# Substitutions in a minibinder against a Herpetosiphon FMN reductase-like protein

The target is an NADPH-dependent FMN reductase-like domain-containing protein from Herpetosiphon.

Target sequence: MVDVVTLAGSPAPRSTTAVLLEHSKAVLERHSLVVKSMSVRDIPPEELIGQAQFSPAVRHYTQLIRQAGALIVATPIYKDTYAELLRAWLNLLPAGVLRNTLVLPIITGSSARTEAQIYADLAARFRQLGAKHIIPSLFAAEQQIQLTATKSQPRIHRHLEERLGLALDTIAQQLGVLPLAAVA

Starting minibinder sequence: DRERRRRDRRMMRMLERILDEVERLVAENERDPDGDDDDMRWLRRMARVLRRFIRRLARRLRRRR

The two are predicted to dock like this:
């Protein structure tokens, strides 16, 4: 049983998308939600590029998305759009797969200049997959994220953490759990 | 066959964009002193797959019918 799926749009384990999604998973698990992490890297290259929709790997990840009440997708900005590997991954999904799924897009990069257009493009793609509830995207500036944690410095700047926390609280509330402040 | 050629051209352009992204990630990872060999292996495999598909499509587009 899976409540939330996260999808990293970058294949690199040491990436801002990975840091954001690892943090999000930890927060949601404090709400006692079951969270499964996915990455574009999880699909063998031949299957991703060959559009192997019925491979065991693709079928497995599609089923995880069908089970989940929410999908969190994080993507870097590349040439003023979202990651091409994420685009290829989303092309593997069947129509309607997101019809009962709350979607949170997270966009990370050096500048928010193109975020609105990228959100519009992603939201259009999610609507084509059946999504009816897409949370406004969160822009996560790269300078607010450190790839390596230390005891004295968290990986995510406090202001970004607070904004991400509000979006994650929305997910938890929509999935039927109380906000952390109320449960404390 | 005109429809097939248009579809093949769209696919080739998409694969070229992905390859450009992958090659950039390879270059960034090679410059990273903390870079991981597993990341490089997956990225290089992806680049090889992309080049193979692009080459196949390019051959198909050069054939006339």
């Amino acid at each position: 049983m899976v409540d939330v799926v996260t999808l990293a749009g970058s294949p690199a384990p040491r990436s801002t998308t990975a840091v954001l999604l690892e943090h999000s998973k930890a927060v949601l698990e404090r709400h006692s939600l079951v969270v499964k992490s996915m990455s574009v890297r999880d699909i063998p290259p031949e299957e991703l590029i060959g559009q192997a929709q019925f491979s065991p790997a693709v079928r497995h990840y599609t089923q995880l998305i069908r089970q989940a009440g929410a999908l969190i997708v994080a993507t870097p900005i590349y040439k003023d759009t979202y990651a091409e590997l994420l685009r290829a991954w989303l092309n593997l999904l069947p129509a309607g797969v997101l019809r009962n799924t709350l979607v949170l897009p997270i966009i990370t990069g050096s500048s928010a200049r193109t975020e609105a257009q990228i959100y519009a493009d992603l939201a259009a793609r999610f609507r084509q997959l059946g999504a009816k509830h897409i949370i406004p995207s969160l822009f996560a500036a790269e300078q607010q994220i450190q790839l390596t944690a230390t005891k004295s410095q968290p990986r995510i700047h406090r202001h970004l953490e607070e904004r991400l926390g509000l979006a994650l609280d929305t997910i938890a509330q929509q999935l039927g759990v109380l906000p952390l402040a109320a449960v404390a | 066959d005109r429809e097939r050629r248009r579809r093949d051209r769209r696919m080739m352009r998409m694969l070229e964009r992905i390859l450009d992204e992958v090659e950039r990630l390879v270059a960034e990872n090679e410059r990273d002193p903390d870079g991981d060999d597993d990341d490089m292996r997956w990225l290089r495999r992806m680049a090889r797959v992309l080049r193979r598909f692009i080459r196949r499509l390019a051959r198909r587009l050069r054939r006339r019918r």

All structures and effects on binding described here are predicted by computation, and none has been measured.

## Round 1: R45K

R45K is predicted to be neutral, so the starting design remains the best design so far. Arg45, in the binder's second helix, lies against target Pro45 and forms a salt bridge with target Glu46. Lysine preserves both interactions, probably because it also offers a long aliphatic stem ending in a positive charge.

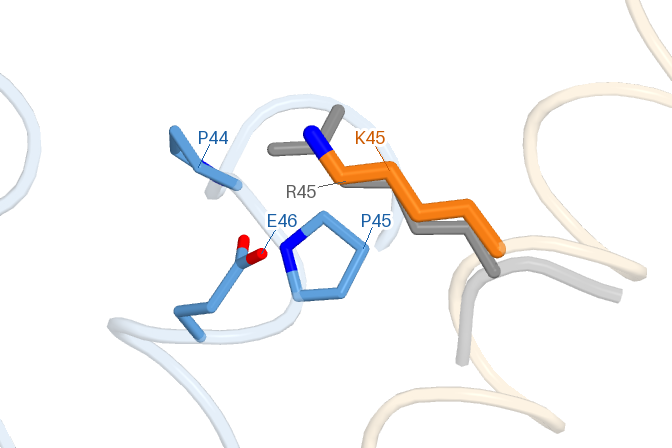
R45K near target Pro44, Pro45 and Glu46, with the old side chain in gray, the new one in orange and target residues in blue. The close-ups each come from a single predicted structure, whose polar contacts are dashed; some don't hold up in repeat predictions, and the text doesn't count them.

## Round 2: D32S

D32S leaves the predicted stability of the complex about the same and is not kept. Asp32, in the loop between the binder's helices, pairs with target Arg14, whereas serine makes no lasting contact. Elsewhere, binder Glu21 gains a backbone hydrogen bond with target Tyr78. The lost salt bridge may be worth little, as is common for ion pairs on loops.

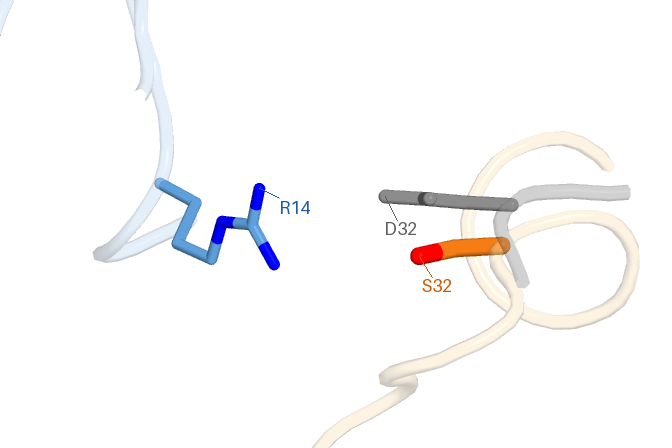
D32S beside target Arg14.

## Round 3: M46P

M46P is predicted to destabilize the complex severely and is discarded. From the second helix, binder Met46 reaches a hydrophobic patch formed by target Pro45, Ile49 and Leu85. Proline retains only the contact with Pro45. Binder Trp42 also loses target Leu85, and binder Val49 loses target Pro45. Because proline cannot donate a backbone hydrogen bond, the cost probably reflects a distorted helix as well as a shorter side chain.

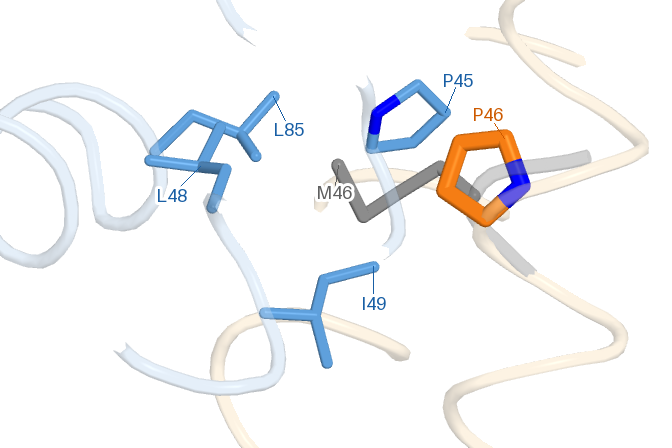
M46P with target Pro45, Leu48, Ile49 and Leu85.

## Round 4: I18L/R52K

The I18L/R52K variant is neither a better nor a poorer predicted binder, and the starting design stands. In the binder's first helix, Ile18 touches target Ile49, Glu84 and Leu85. Leucine trades Ile49 for target Ala88 while keeping the others, which looks like an even exchange of nonpolar contact. In the second helix, binder Arg52 only grazes target Glu46, and lysine finds no consistent partner.

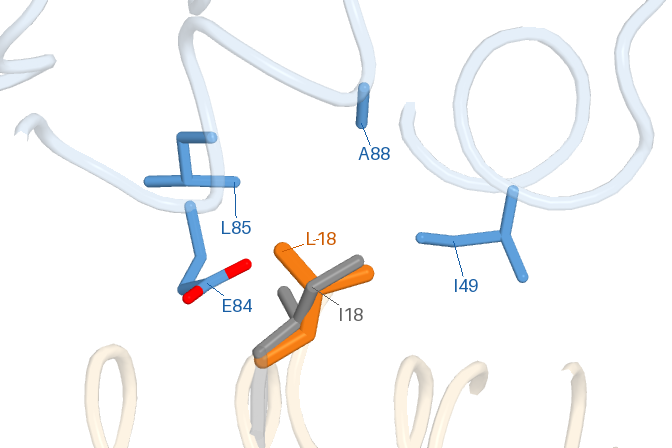
I18L among target Ile49, Glu84, Leu85 and Ala88.

## Round 5: R45I

A neutral effect is predicted for R45I, which is not carried forward. Isoleucine still rests on target Pro45 but cannot reproduce the arginine's salt bridge with target Glu46. Binder Arg52, about two helical turns away, now pairs with that glutamate. This may compensate for the loss, or the charge at binder position 45 may simply matter little.

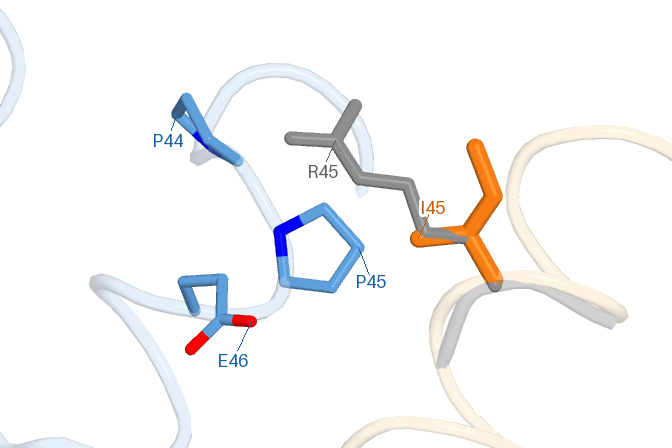
R45I alongside target Pro44, Pro45 and Glu46.

## Round 6: L15I/L43G

L15I/L43G gives a poorer predicted binder, and both substitutions are dropped. Position 15, in the binder's first helix, contacts target Ile49 as either leucine or isoleucine. Leu43, in its second helix, only brushes target Pro11, and glycine has no lasting contact.

Around them the interface shifts. Binder Met11, Met14 and Glu21 gain contacts with target Gln51, Ile49 and Pro11, respectively. Binder Asp20 loses its backbone hydrogen bond with target Tyr78, Asp32 its salt bridge with target Arg14, and Trp42 its contact with target Pro45. This round alone cannot assign the cost to either substitution.

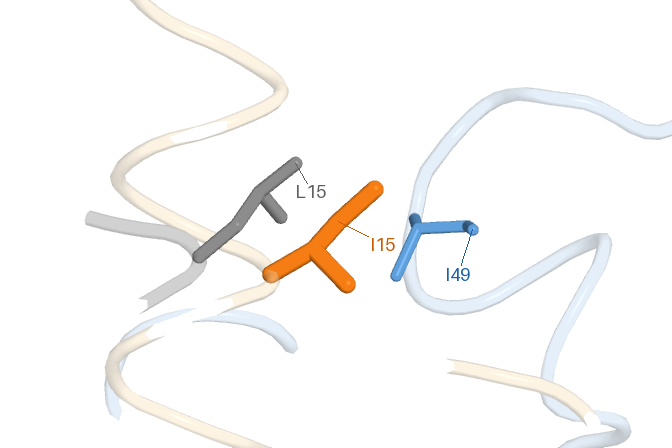
L15I next to target Ile49.

## Round 7: R17Y/D20E

R17Y/D20E, in the first helix, is predicted to be neutral and is not adopted. Binder Arg17 forms a salt bridge with target Glu84 but also sits near the like-charged target Arg87. Tyrosine removes attraction and repulsion together, which may offset each other, and only skims target Tyr78 and Lys79. Binder Glu20 keeps the aspartate's salt bridge with Lys79 but not its hydrogen bonding to Tyr78. Binder Glu21 loses its hold on target Ala83 and Glu84, while binder Leu25 and Asn29 pick up target Ala12 and Pro13.

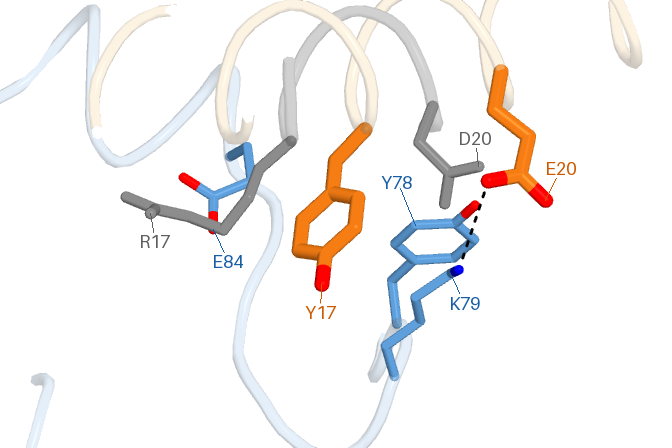
R17Y/D20E with target Tyr78, Lys79 and Glu84.

## Round 8: D38Q

D38Q is predicted neither to stabilize nor to destabilize the complex, so the best design so far is unchanged. Aspartate and glutamine alike, early in the binder's second helix, make only marginal contact with target Arg41. The negative charge seems too loosely engaged for its removal to matter.

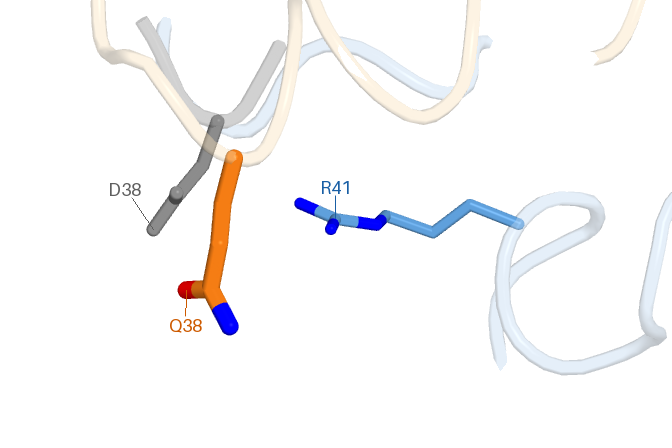
D38Q near target Arg41.

## Round 9: L43G

On its own, L43G is predicted to be strongly deleterious and is rejected. The contacts do little to explain so large an effect. A glancing contact with target Pro11 disappears, binder Asp20 loses its backbone hydrogen bond with target Tyr78, and binder Leu25 gains target Ala12. Glycine favors helices much less than leucine does, so it may weaken the binder's structure next to its interface residue Trp42. The result also makes L43G the likely source of the loss in round 6.

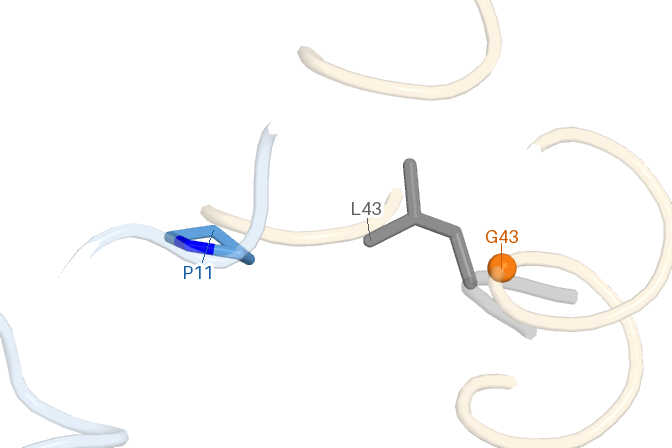
L43G beside target Pro11.

## Round 10: D32H/R52S

Predicted stability is essentially unchanged by D32H/R52S, and neither substitution is kept. Histidine in the binder's loop gives up the salt bridge between Asp32 and target Arg14, while serine removes the faint contact between binder Arg52 and target Glu46. Neither new side chain engages the target consistently. Together with rounds 2 and 4, this suggests that both original side chains are dispensable.

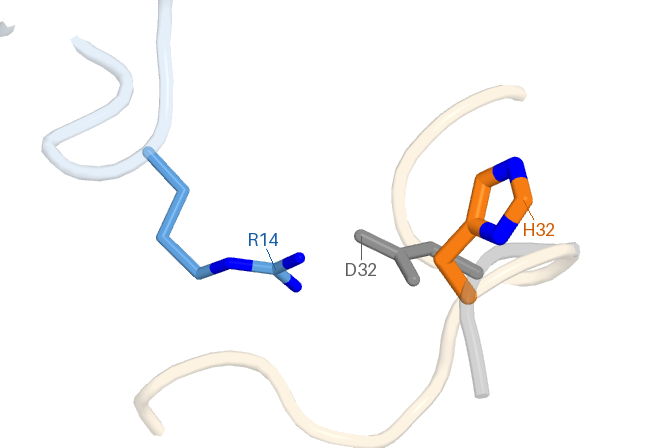
D32H next to target Arg14.

## Round 11: D20Y

D20Y yields a comparable predicted binder, leaving the starting design in place. Binder Asp20 hydrogen-bonds to target Tyr78 and pairs with target Lys79, whereas tyrosine holds no target residue steadily. As in round 7, binder Glu21 disengages from target Ala83 and Glu84. Meanwhile binder Leu25 meets target Ala12, and binder Asn29 and Leu43 meet target Pro13. The binder appears to settle differently, with gains in one area balancing losses in another.

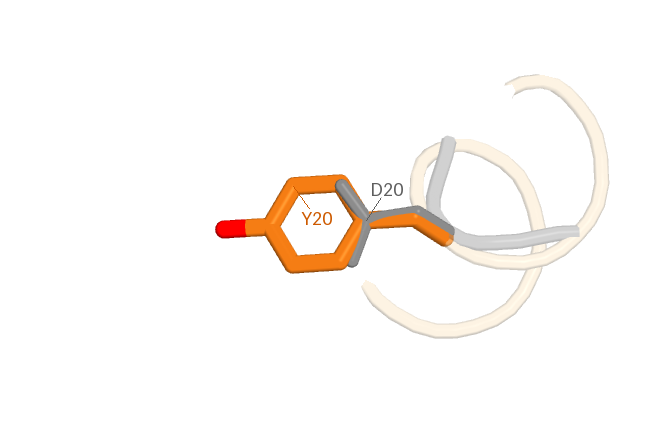
D20Y, with the old binder superimposed on the new pose.

## Round 12: R24H/D34F

R24H/D34F is predicted to stabilize the complex and becomes the best design so far. In the binder's first helix, His24 lies against target Tyr78, as the arginine does in the starting design. In the loop, Asp34 forms a salt bridge with target Arg14, whereas Phe34 rests against that arginine and reaches target Ala149. An aromatic ring can suit both an arginine side chain and a small nonpolar neighbor. The substitutions arrive together, however, so the gain cannot be credited to either alone.

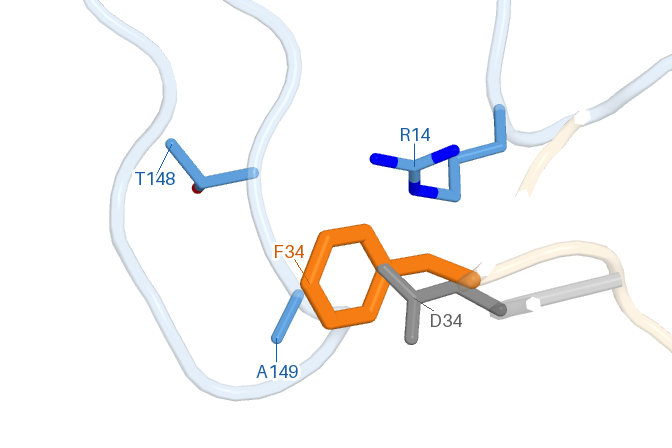
D34F with target Arg14, Thr148 and Ala149.

## Round 13: D39N

Added to R24H/D34F, D39N is predicted to be beneficial and is carried forward. Binder Asp39, in the second helix, contacts target Ala12 and Pro13 and forms a salt bridge with target Arg41. Asparagine keeps only Pro13. However, binder Asp36 now touches Pro13 and takes over the pairing with Arg41, and binder Trp42 gains target Val40. Removing a charge from this very acidic stretch of the binder may ease internal repulsion and let neighboring residues fit the target better.

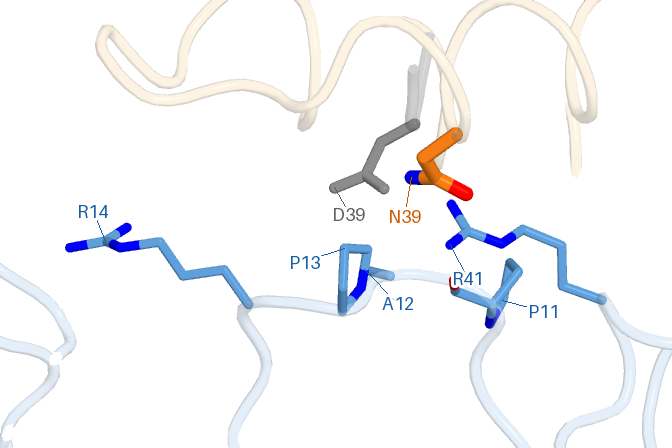
D39N among target Pro11, Ala12, Pro13, Arg14 and Arg41.

## Round 14: W42Y

W42Y makes a far poorer predicted binder than R24H/D34F/D39N and is discarded. Binder Trp42, in the second helix, nestles among target Pro11, Val40, Arg41, Pro45, Leu48 and Leu85, and hydrogen-bonds to the target backbone at Arg41 and Ile43. Tyrosine touches only Pro11, Arg41 and Pro45 and lacks the hydrogen bonds. Binder Phe34 also loses target Ala149, and binder Asp36 its salt bridge with Arg41. The smaller phenol ring apparently can neither fill this largely hydrophobic pocket nor stand in for the indole NH.

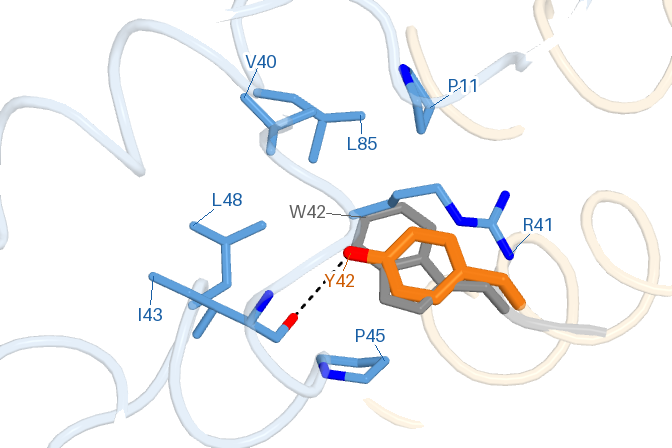
W42Y surrounded by target Pro11, Val40, Arg41, Ile43, Pro45, Leu48 and Leu85.

## Round 15: F34N

F34N is predicted to be neutral, so the binder keeps Phe34. The ring's contacts with target Arg14 and Ala149 give way to a backbone hydrogen bond with Arg14. Binder Asp36 loses its salt bridge with target Arg41, and binder Trp42 loses target Val40 and its hydrogen bond to target Ile43, so none of these appears essential. The gain in round 12 may therefore owe more to His24 or to the removal of Asp34 than to the aromatic ring.

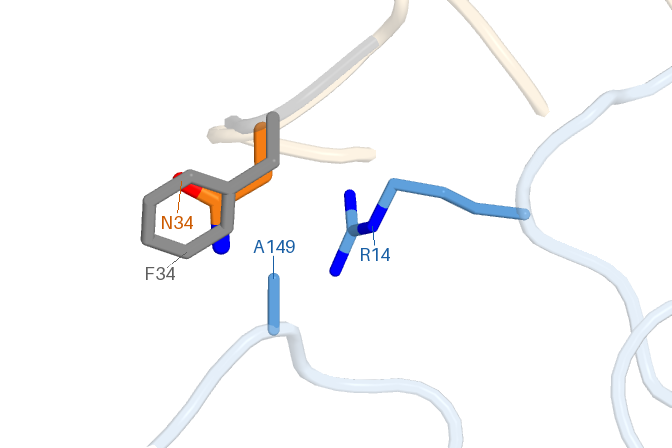
F34N near target Arg14 and Ala149.

## Round 16: M46L/F53K

M46L/F53K has no appreciable effect on predicted stability and is not retained. In the binder's second helix, Leu46 keeps the methionine's contacts with target Pro45 and Ile49 but misses target Leu48. Binder Phe53 covers target Ile49 and Gly50, whereas lysine scarcely reaches Ile49. Binder Ile18 also loses target Ile49 and Glu84, and binder Val22 loses target Leu85, while binder Asn39 gains target Pro11. The contacts do not explain why these losses cost so little, although leucine, unlike proline, should preserve the helix.

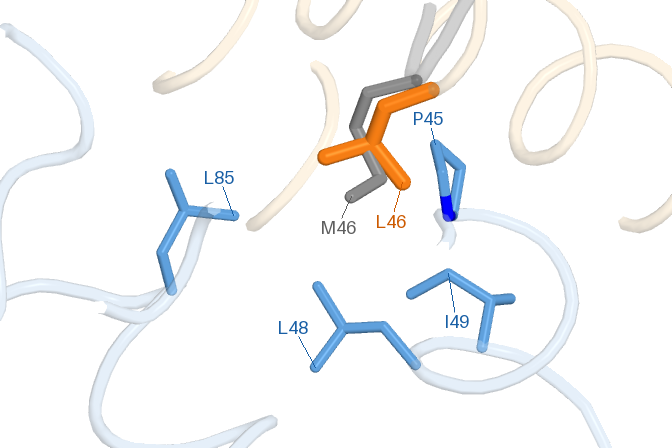
M46L with target Pro45, Leu48, Ile49 and Leu85.

## Final design: R24H/D34F/D39N

The best design overall carries R24H/D34F/D39N and is a better predicted binder than the starting design, with a confidently modelled interface.

Final sequence: DRERRRRDRRMMRMLERILDEVEHLVAENERDPFGDDDNMRWLRRMARVLRRFIRRLARRLRRRR

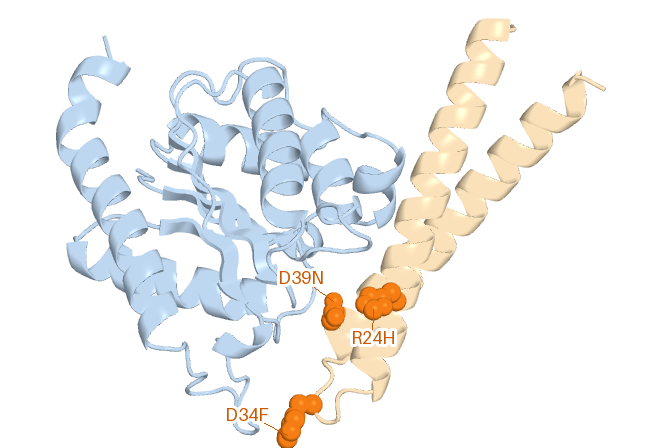
The final complex, with the target in pale blue, the binder in pale orange and the R24H/D34F/D39N side chains as orange spheres.

## What this target wants from a binder

The predictions favor an intact second helix that presents nonpolar side chains to target Pro45, Leu48, Ile49 and Leu85. The clearest preference is for tryptophan at binder position 42, where it combines bulk with hydrogen bonding to the target backbone. Binder position 46 suits methionine and, at least alongside F53K, leucine. Binder Ile18, Val22, Val49, Leu50 and Phe53 complete this surface, although none is varied alone. On the first helix, binder Arg17, Asp20 and Glu21 make polar contacts around target Tyr78, Lys79 and Glu84, several of which can be traded for contacts elsewhere.

The favored designs also carry less negative charge near target Pro13, Arg14 and Arg41, despite those arginines. They have asparagine at binder position 39 and an uncharged residue, phenylalanine or asparagine, at 34, together with His24 against target Tyr78. Individual salt bridges from binder positions 20, 32 and 45 appear replaceable. The changes to avoid, according to the predictions, are shrinking binder Trp42 to tyrosine and placing helix-disrupting residues near it, whether proline at 46 or glycine at 43, a position that hardly meets the target.